# Reshaping a minibinder against a bacterial SMI1/KNR4 family protein

The starting design is a 76-residue helical minibinder that rests its first two helices, and the loop between them, against a bacterial SMI1/KNR4 family protein. All structures and binding outcomes here are computed predictions, not measurements.

Target sequence: MKKSCRIFWFENEIVKQCVVSKDRFHKVSGNQWEKIYQTIAEKYADKTKTWKNGLHWANTNGYSPKSMKHFLGCYSVSYSTWFYDLPRIISEDGMVYFLIDRGGDLHDGECFWIFESHVPELVKVLELLNQTAFLNTGWPDYYLVSKKFRWIIGFNHHDIVTCVGEGLNTRFLKR

Starting design: SSAEEILERARELARKFLENRGLDDDITAEQLAGLVQSKAERFVRLVLGREPDPETLALAVRAYGEVFGAYVRERQ

This is the structural model for those sequences.
Amino acid sequence: MKKSCRIFWFENEIVKQCVVSKDRFHKVSGNQWEKIYQTIAEKYADKTKTWKNGLHWANTNGYSPKSMKHFLGCYSVSYSTWFYDLPRIISEDGMVYFLIDRGGDLHDGECFWIFESHVPELVKVLELLNQTAFLNTGWPDYYLVSKKFRWIIGFNHHDIVTCVGEGLNTRFLKR
Amino acid sequence: SSAEEILERARELARKFLENRGLDDDITAEQLAGLVQSKAERFVRLVLGREPDPETLALAVRAYGEVFGAYVRERQ
Repeated sequence: MKKSCRIFWFENEIVKQCVVSKDRFHKVSGNQWEKIYQTIAEKYADKTKTWKNGLHWANTNGYSPKSMKHFLGCYSVSYSTWFYDLPRIISEDGMVYFLIDRGGDLHDGECFWIFESHVPELVKVLELLNQTAFLNTGWPDYYLVSKKFRWIIGFNHHDIVTCVGEGLNTRFLKR
Repeated sequence: SSAEEILERARELARKFLENRGLDDDITAEQLAGLVQSKAERFVRLVLGREPDPETLALAVRAYGEVFGAYVRERQ
């Protein structure tokens, strides 16, 4: 079976071409990857699904149950502009985790790349992603997560942003 | 005509998106309309290389709306 990596070009096009410094945007270490992923999955993934095949939340219609204690909402967004409000949506200082779906076979152990980023640098990365990750390959799902795991923001391939947690200013996502 | 070319290109890209990702079975009409608008804006900016004017955007919206709408109907 041929593996498929819907965002394989991401590392070659975005990270190599980033104008951001490594101190402000970088991959997490391999030693930390699994712990970060497991903590996010334990807290936010739909446990009724096989999470080993990817991070699965019912955040878009059936699996982000309204029983999640801090579900804030789902928002249809403009893929090209919504993230410019991230500095206003995310009020805390410091870095966040950025997870991007690789679309690969989980048997190779890589369903997501995980980065740390300051929010201004992340905006630049997302802007570049929108310029190069287009049209014929589908749009990757990605997630932003508080490093203290207080909140998660998910962007999916239907251009829907889902917010769960505490401390997000979601009024900047409302139309 | 230019309008016919815009429509044909947008339809092709809409079909390729469906081949690669598809649409969730439970997508609502509101979510679908938002997606169509978002993909149409992306097409005008990235494929046509210009800011979305109302007329060009309307063609792209029509193309994505037709293709995505047919996909949803076939799955119901």

The binder's first helix lies along the target loop from Thr137 to Asp141, and its connecting loop meets target His158. Its second helix runs past target Ile160 and Asp159 toward Tyr79 and Phe134. Every substitution below is made in the binder, starting from the best design so far.

## Leu35Thr

Leu35, in the second helix, rests against target His158 and Asp159. What is the predicted verdict on Leu35Thr: tighter, looser or the same binding?

Much tighter, and Thr35 is kept. It stays against target His158 and hydrogen-bonds to that residue's backbone and to Asp159. Binder Lys39 and Arg42 also gain hydrogen bonds. A small hydroxyl-bearing side chain probably suits this polar patch better than leucine does.

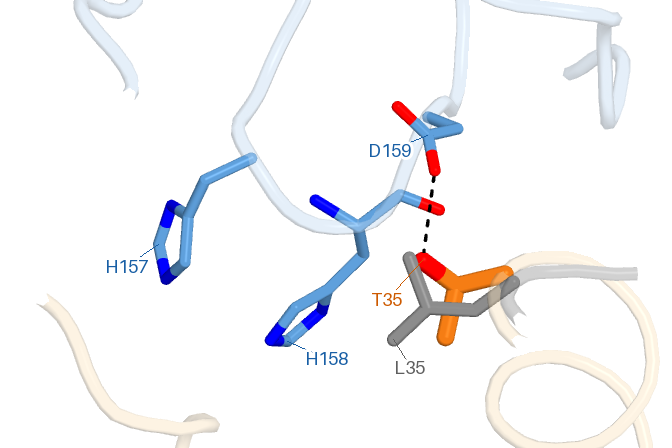
Leu35Thr beside target His157, His158 and Asp159, with the old side chain gray, the new one orange and target residues blue. Dashes in these pictures mark polar contacts in a single prediction; some don't hold up in repeat predictions, and the text doesn't count them.

## Leu13Phe + Ile27Leu

Leu13, in the first helix, touches target Phe134, while loop residue Ile27 touches target His158. Would this pair be expected to raise or lower binding?

Raise it, most likely, and both substitutions are carried forward. Phe13 meets target Leu135 and Leu27 stays on His158, joined by binder Leu23. Better hydrophobic packing may outweigh the lost contacts, which include Thr35's hydrogen bond to target Asp159, but neither substitution can be credited alone.

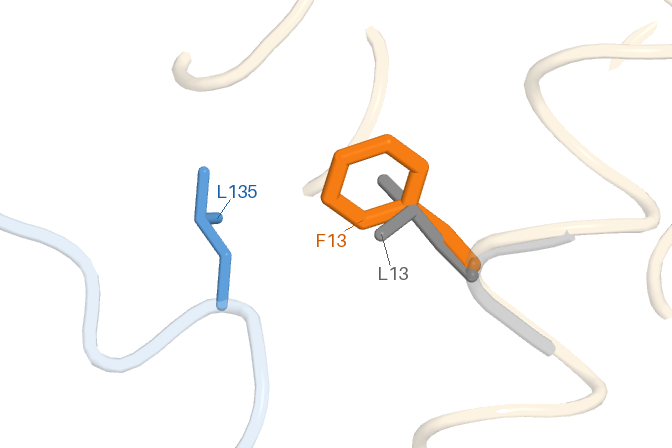
Leu13Phe near target Leu135, with the old binder laid onto the new pose.

## Phe17Ser + Asp24Tyr

Phe17, in the first helix, lies against target Gly138 and His157. Loop residue Asp24 touches target His158 and makes a backbone hydrogen bond to it. Is this mutant predicted to be a stronger or weaker binder than the best design so far?

Far weaker, so it is dropped. It cannot be placed reliably on the target, which leaves its contacts unknown. Losing the aromatic ring, disturbing the loop, or both could be responsible.

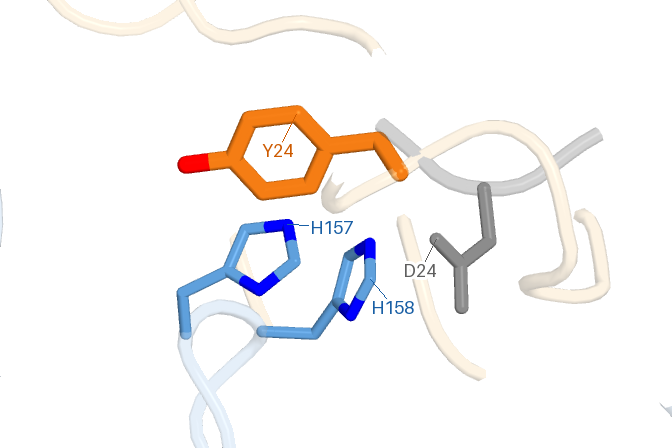
Asp24Tyr near target His157 and His158, with the mutant laid onto the earlier design's pose.

## Asp26Thr + Leu27Tyr

In the loop, Asp26 grazes target Tyr63 and Ser64, and Leu27 leans on target His158. Do these substitutions make the modelled binder less effective?

Yes, much less, and neither is kept. Thr26 brushes target Asn59 and Asn61, while Tyr27 contacts target His158 and Ile160 and hydrogen-bonds to Asn156. However, binder Ser38 and Glu41 lose their hydrogen bonds to the target stretch from Val77 to Tyr79. Fitting in the bulky tyrosine may unsettle the second helix, though Thr26 could contribute.

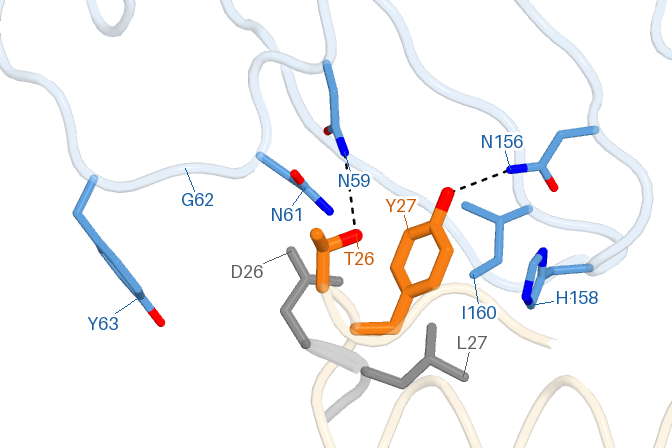
Leu27Tyr + Asp26Thr with target Asn59, Asn61, Gly62, Tyr63, Asn156, His158 and Ile160.

## Arg42Gln + Arg62Glu

Arg42, in the second helix, lies against target Tyr79 and Trp139. Arg62, in the third, makes no lasting contact with the target. Should predicted binding be tighter, looser or the same?

Tighter, and this becomes the best design so far. Gln42 sits against target Tyr79 and Phe134 and hydrogen-bonds to Asp159, while Glu62 stays out of contact. A neutral side chain may fit this aromatic patch better, although the shift in overall charge could also matter.

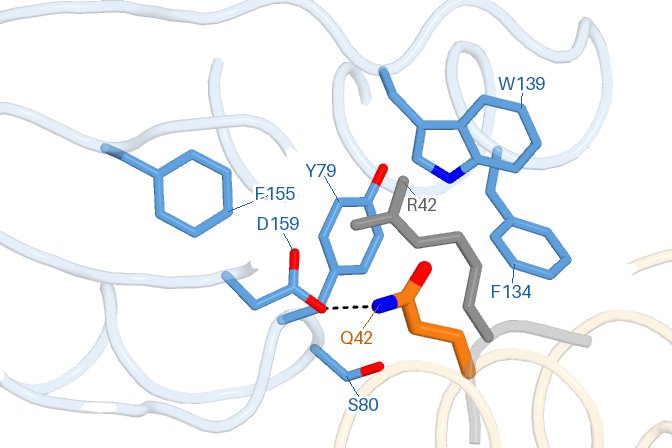
Arg42Gln among target Tyr79, Ser80, Phe134, Trp139, Phe155 and Asp159.

## Asp24Glu + Lys39Tyr

Asp24 holds the loop against target His158. Lys39, in the second helix, forms a salt bridge with target Asp159 and a hydrogen bond to the His157 backbone. Would changing both be expected to raise or lower binding?

Lower it sharply, so the pair is discarded. The binder adopts a different pose, with Glu24 disengaged and Tyr39 against target His158. Tyrosine cannot replace the salt bridge, a plausible cause, but the loop loses its hold at the same time.

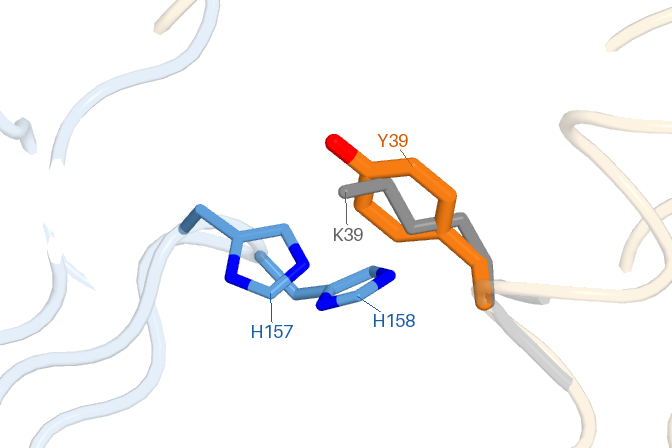
Lys39Tyr near target His157 and His158, with the old binder laid onto the new pose.

## Phe43Tyr + Leu46Val

Late in the second helix, Phe43 skims target Phe134, and Leu46 contacts target Gln131 and Phe134. Is this mutant a stronger or weaker binder in the prediction?

Neither; it is about on par with the best design so far and is not adopted. Tyr43 settles against target Phe134, and Val46 touches target Asn130, Gln131, Phe134 and Leu135. Binder Gln42 adds hydrogen bonds to target Asn130. The extra contacts bring no evident benefit.

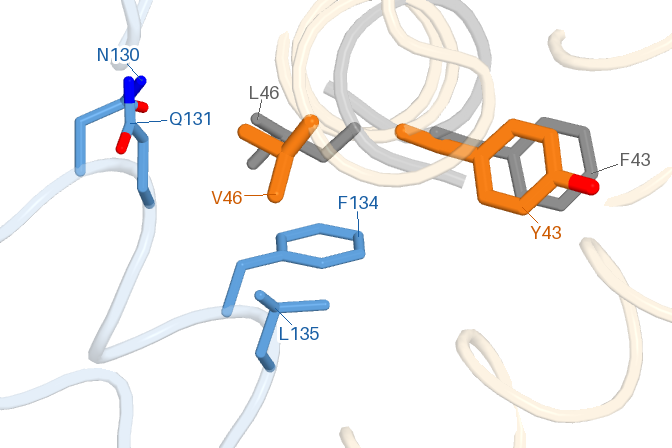
Leu46Val + Phe43Tyr beside target Asn130, Gln131, Phe134 and Leu135.

## Phe17Asp

Phe17 now rests against target Trp139 and His157. Is aspartate expected to make the binder less effective?

Yes, less effective, so Phe17 stays. Asp17 finds no stable partner, and binder Lys16 and Arg21 lose their packing against target Thr137 and Arg6, respectively. A short, charged side chain is probably a poor substitute for a ring covering this aromatic surface.

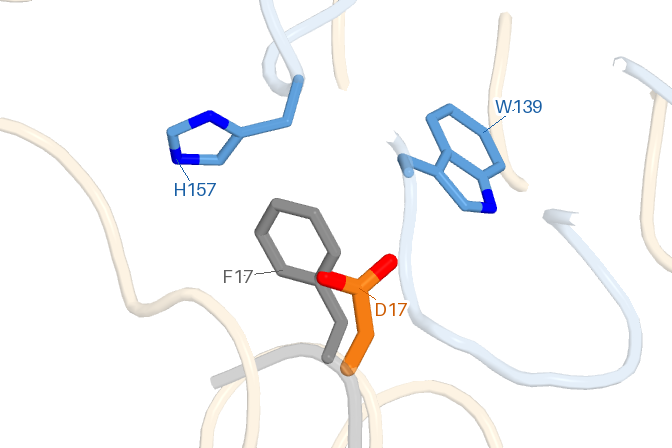
Phe17Asp beside target Trp139 and His157.

## Thr35Leu + Gln42Arg

Thr35 hydrogen-bonds to the backbone of target His158, and Gln42 contacts target Tyr79, Phe134 and Asp159. With both starting residues restored, is computed binding tighter, looser or the same?

Much looser, and the reversal is rejected. Leu35 touches target His158 and Asp159 without the hydrogen bond. Arg42 forms a salt bridge with target Asp159, but several first-helix contacts disappear. The result agrees with the earlier gain from Thr35, without separating the two positions.

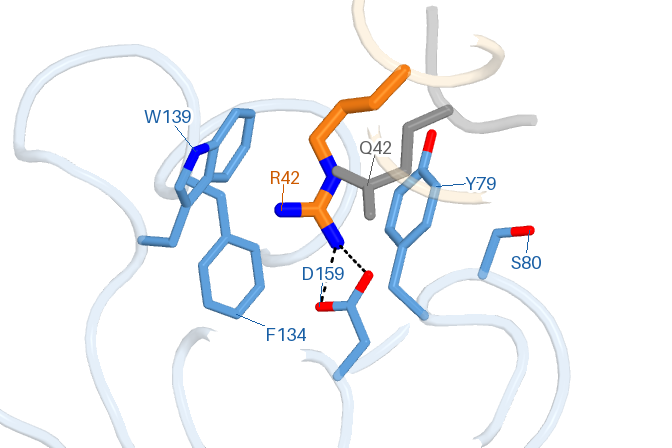
Gln42Arg among target Tyr79, Ser80, Phe134, Trp139 and Asp159.

## Arg21Trp + Lys39Arg

Arg21, in the first helix, forms a salt bridge with target Asp141 and hydrogen-bonds to His157 and the Trp139 backbone, close to the like charge of target Arg6. Lys39 engages target His157 and Asp159. Would this pair be expected to raise or lower binding?

Lower it greatly, so neither is retained. The pose shifts. Trp21 lies against target Arg6 and Gly138 through Pro140 and bonds to the Thr137 backbone, but the Asp141 salt bridge is gone. Arg39 keeps only the bridge to target Asp159. The new packing apparently cannot replace the lost polar contacts.

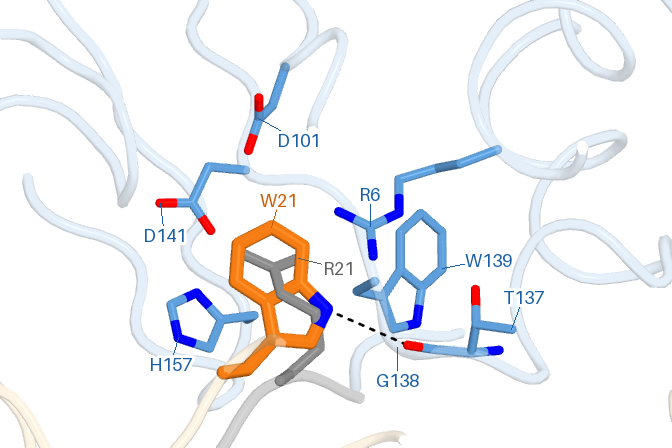
Arg21Trp with target Arg6, Thr137, Gly138, Trp139, Asp141 and His157.

## Phe43Val

Phe43 makes only glancing contact with target Phe134. Is the valine mutant predicted to bind more strongly or more weakly?

More weakly, and Phe43 remains. Val43 has no consistent target contact, while binder Phe13 leaves target Phe134 and binder Phe17 leaves target Trp139. A large ring here may support neighboring binder side chains, which would also fit the earlier tolerance of tyrosine.

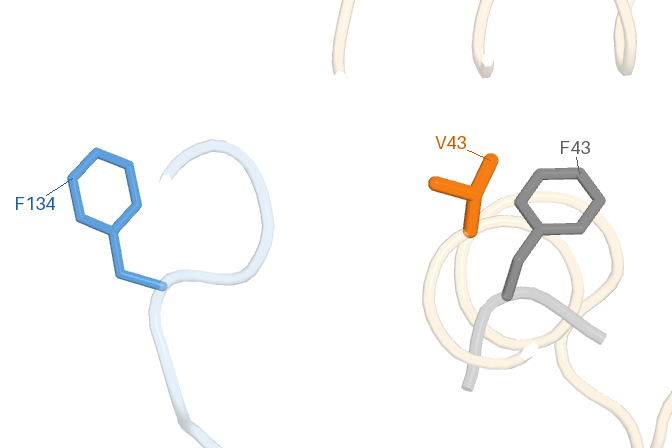
Phe43Val near target Phe134.

## Leu27Tyr + Gln42Leu

Leu27 touches target His158, while Gln42 meets target Tyr79 and Phe134 and bonds to Asp159. Does this pair render the modelled binder less effective?

Yes, far less, and it is set aside. No dependable pose emerges, so contacts cannot explain the result. Tyr27 has now appeared in two badly weakened mutants and is a reasonable suspect, though neither tests it alone.

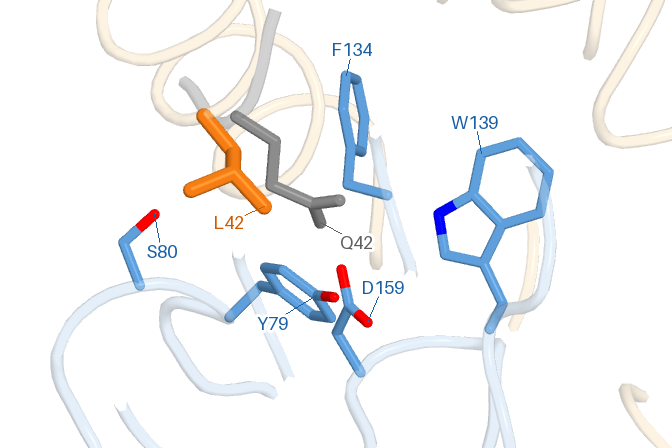
Gln42Leu near target Tyr79, Phe134, Trp139 and Asp159, with the mutant laid onto the earlier design's pose.

## Lys16Val

Lys16, in the first helix, leans on target Thr137. What is the predicted verdict on valine: tighter, looser or the same?

About the same, so Lys16 is left in place. Val16 also touches target Thr137, suggesting that this contact needs neither a long side chain nor a positive charge.

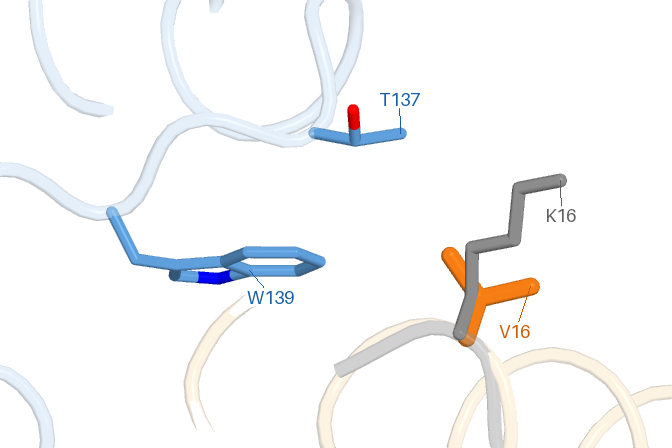
Lys16Val beside target Thr137 and Trp139.

## Glu41Val

Glu41, in the second helix, now only brushes target Ser78. Would valine be expected to raise or lower binding?

Neither; it likely leaves binding about unchanged and is not carried forward. Val41 makes no lasting target contact, while binder Asn20 gains hydrogen bonds to target Thr137. Position 41 seems peripheral in this design.

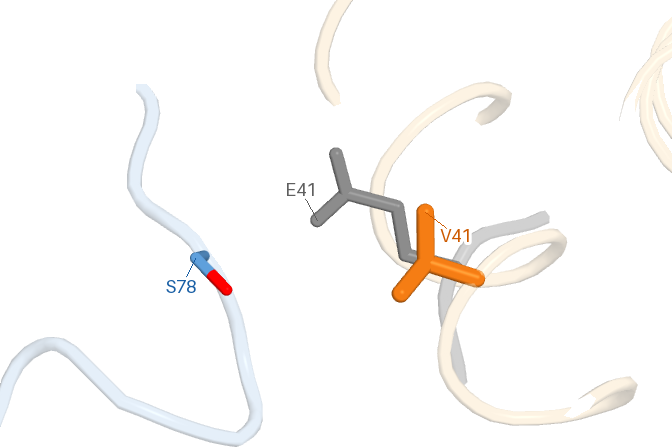
Glu41Val near target Ser78.

## Phe17Met + Leu23Arg

Phe17 covers target Trp139 and His157, and loop residue Leu23 rests on target His158. Is this mutant predicted to be stronger or weaker than the best design so far?

Far weaker, and it is dropped. Met17 contacts target Phe134, Thr137 and Trp139, but Arg23 scarcely reaches target His157, and binder Asp24 lets go of target His158. The loop's loosened grip is a plausible cause, although losing the ring at position 17 may also count.

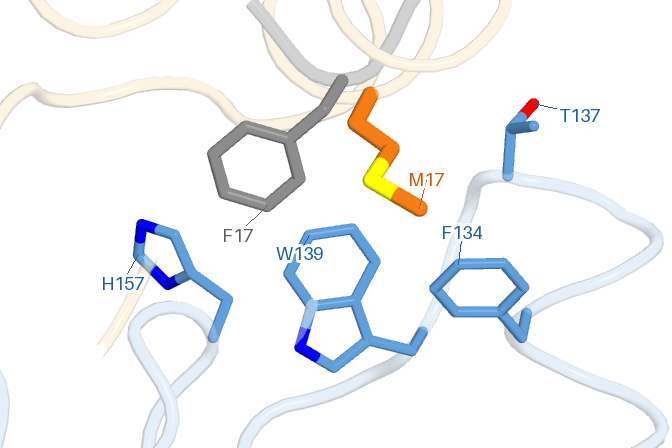
Phe17Met among target Phe134, Thr137, Trp139 and His157.

## Gln42Met

Gln42 lies against target Tyr79 and Phe134 and hydrogen-bonds to Asp159. Is methionine expected to make the binder less effective?

No, about equally effective, and Gln42 stays. Met42 touches target Tyr79, Ser80, Gln131 and Phe134 without that hydrogen bond. Either the bond contributes little or broader packing makes up for it.

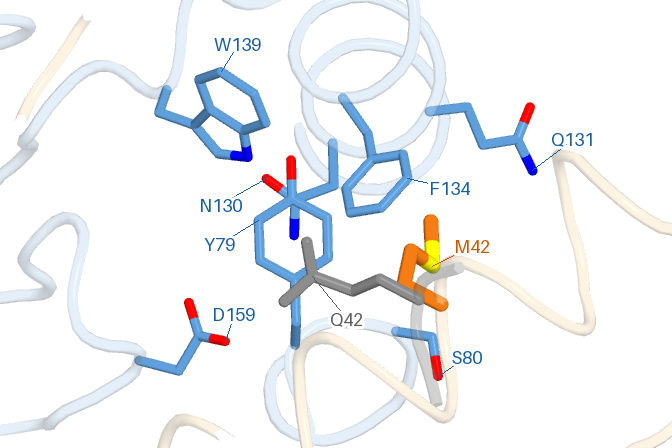
Gln42Met among target Tyr79, Ser80, Gln131, Phe134 and Asp159.

## Lys39Arg

Lys39 lies against target Asp159, forms a salt bridge with it and bonds to the His157 backbone. With arginine, is modelled binding tighter, looser or the same?

Looser, so Lys39 is retained. Arg39 preserves both polar interactions but packs against target Tyr79 instead of Asp159, and binder Val47 loses touch with target Phe134. The bulkier charged group may fit less well, though the contacts offer only a partial explanation.

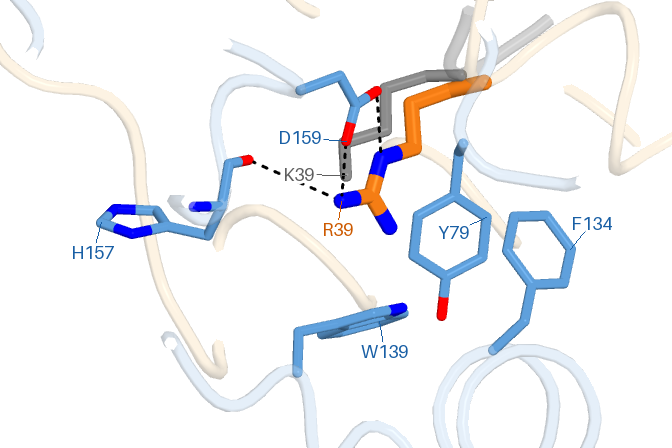
Lys39Arg among target Tyr79, Phe134, Trp139, His157 and Asp159.

## Leu13Phe + Ile27Leu + Leu35Thr + Arg42Gln + Arg62Glu

The best design overall carries these five substitutions. It is predicted to bind far better than the starting design, and its interface is modelled with confidence.

Final design: SSAEEILERAREFARKFLENRGLDDDLTAEQLAGTVQSKAEQFVRLVLGREPDPETLALAVEAYGEVFGAYVRERQ

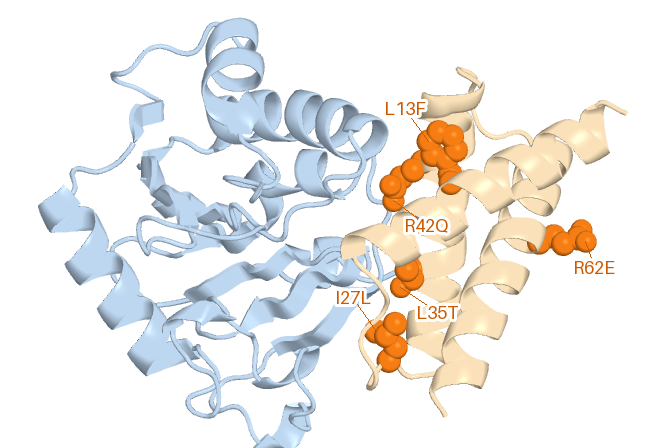
The final complex, with the target pale blue, the binder pale orange and side chains that differ from the start as orange spheres.

## What this target wants from a binder

The predictions favor a close polar fit around target His157, His158 and Asp159. A small hydrogen-bonding side chain at binder position 35 gives the clearest single gain. Binder Ser38 adds hydrogen bonds, and lysine at position 39 is preferred even to arginine. Binder Arg21 ties this region to target Trp139 and Asp141.

Around that center, the predictions favor hydrophobic cover: binder Phe17 over target Trp139 and His157, binder Leu23 and Leu27 against target His158, and binder Phe13, Leu46 and Val47 around target Phe134. An aromatic ring at binder position 43 appears to support this packing. Position 42 accepts neutral glutamine or methionine, and positions 16 and 41 tolerate valine.

The predictions disfavor aspartate at binder position 17, leucine at 35 and valine at 43. They also caution against tyrosine at 27, replacing Arg21, and disturbing Leu23 or Asp24, although that evidence comes only from paired substitutions.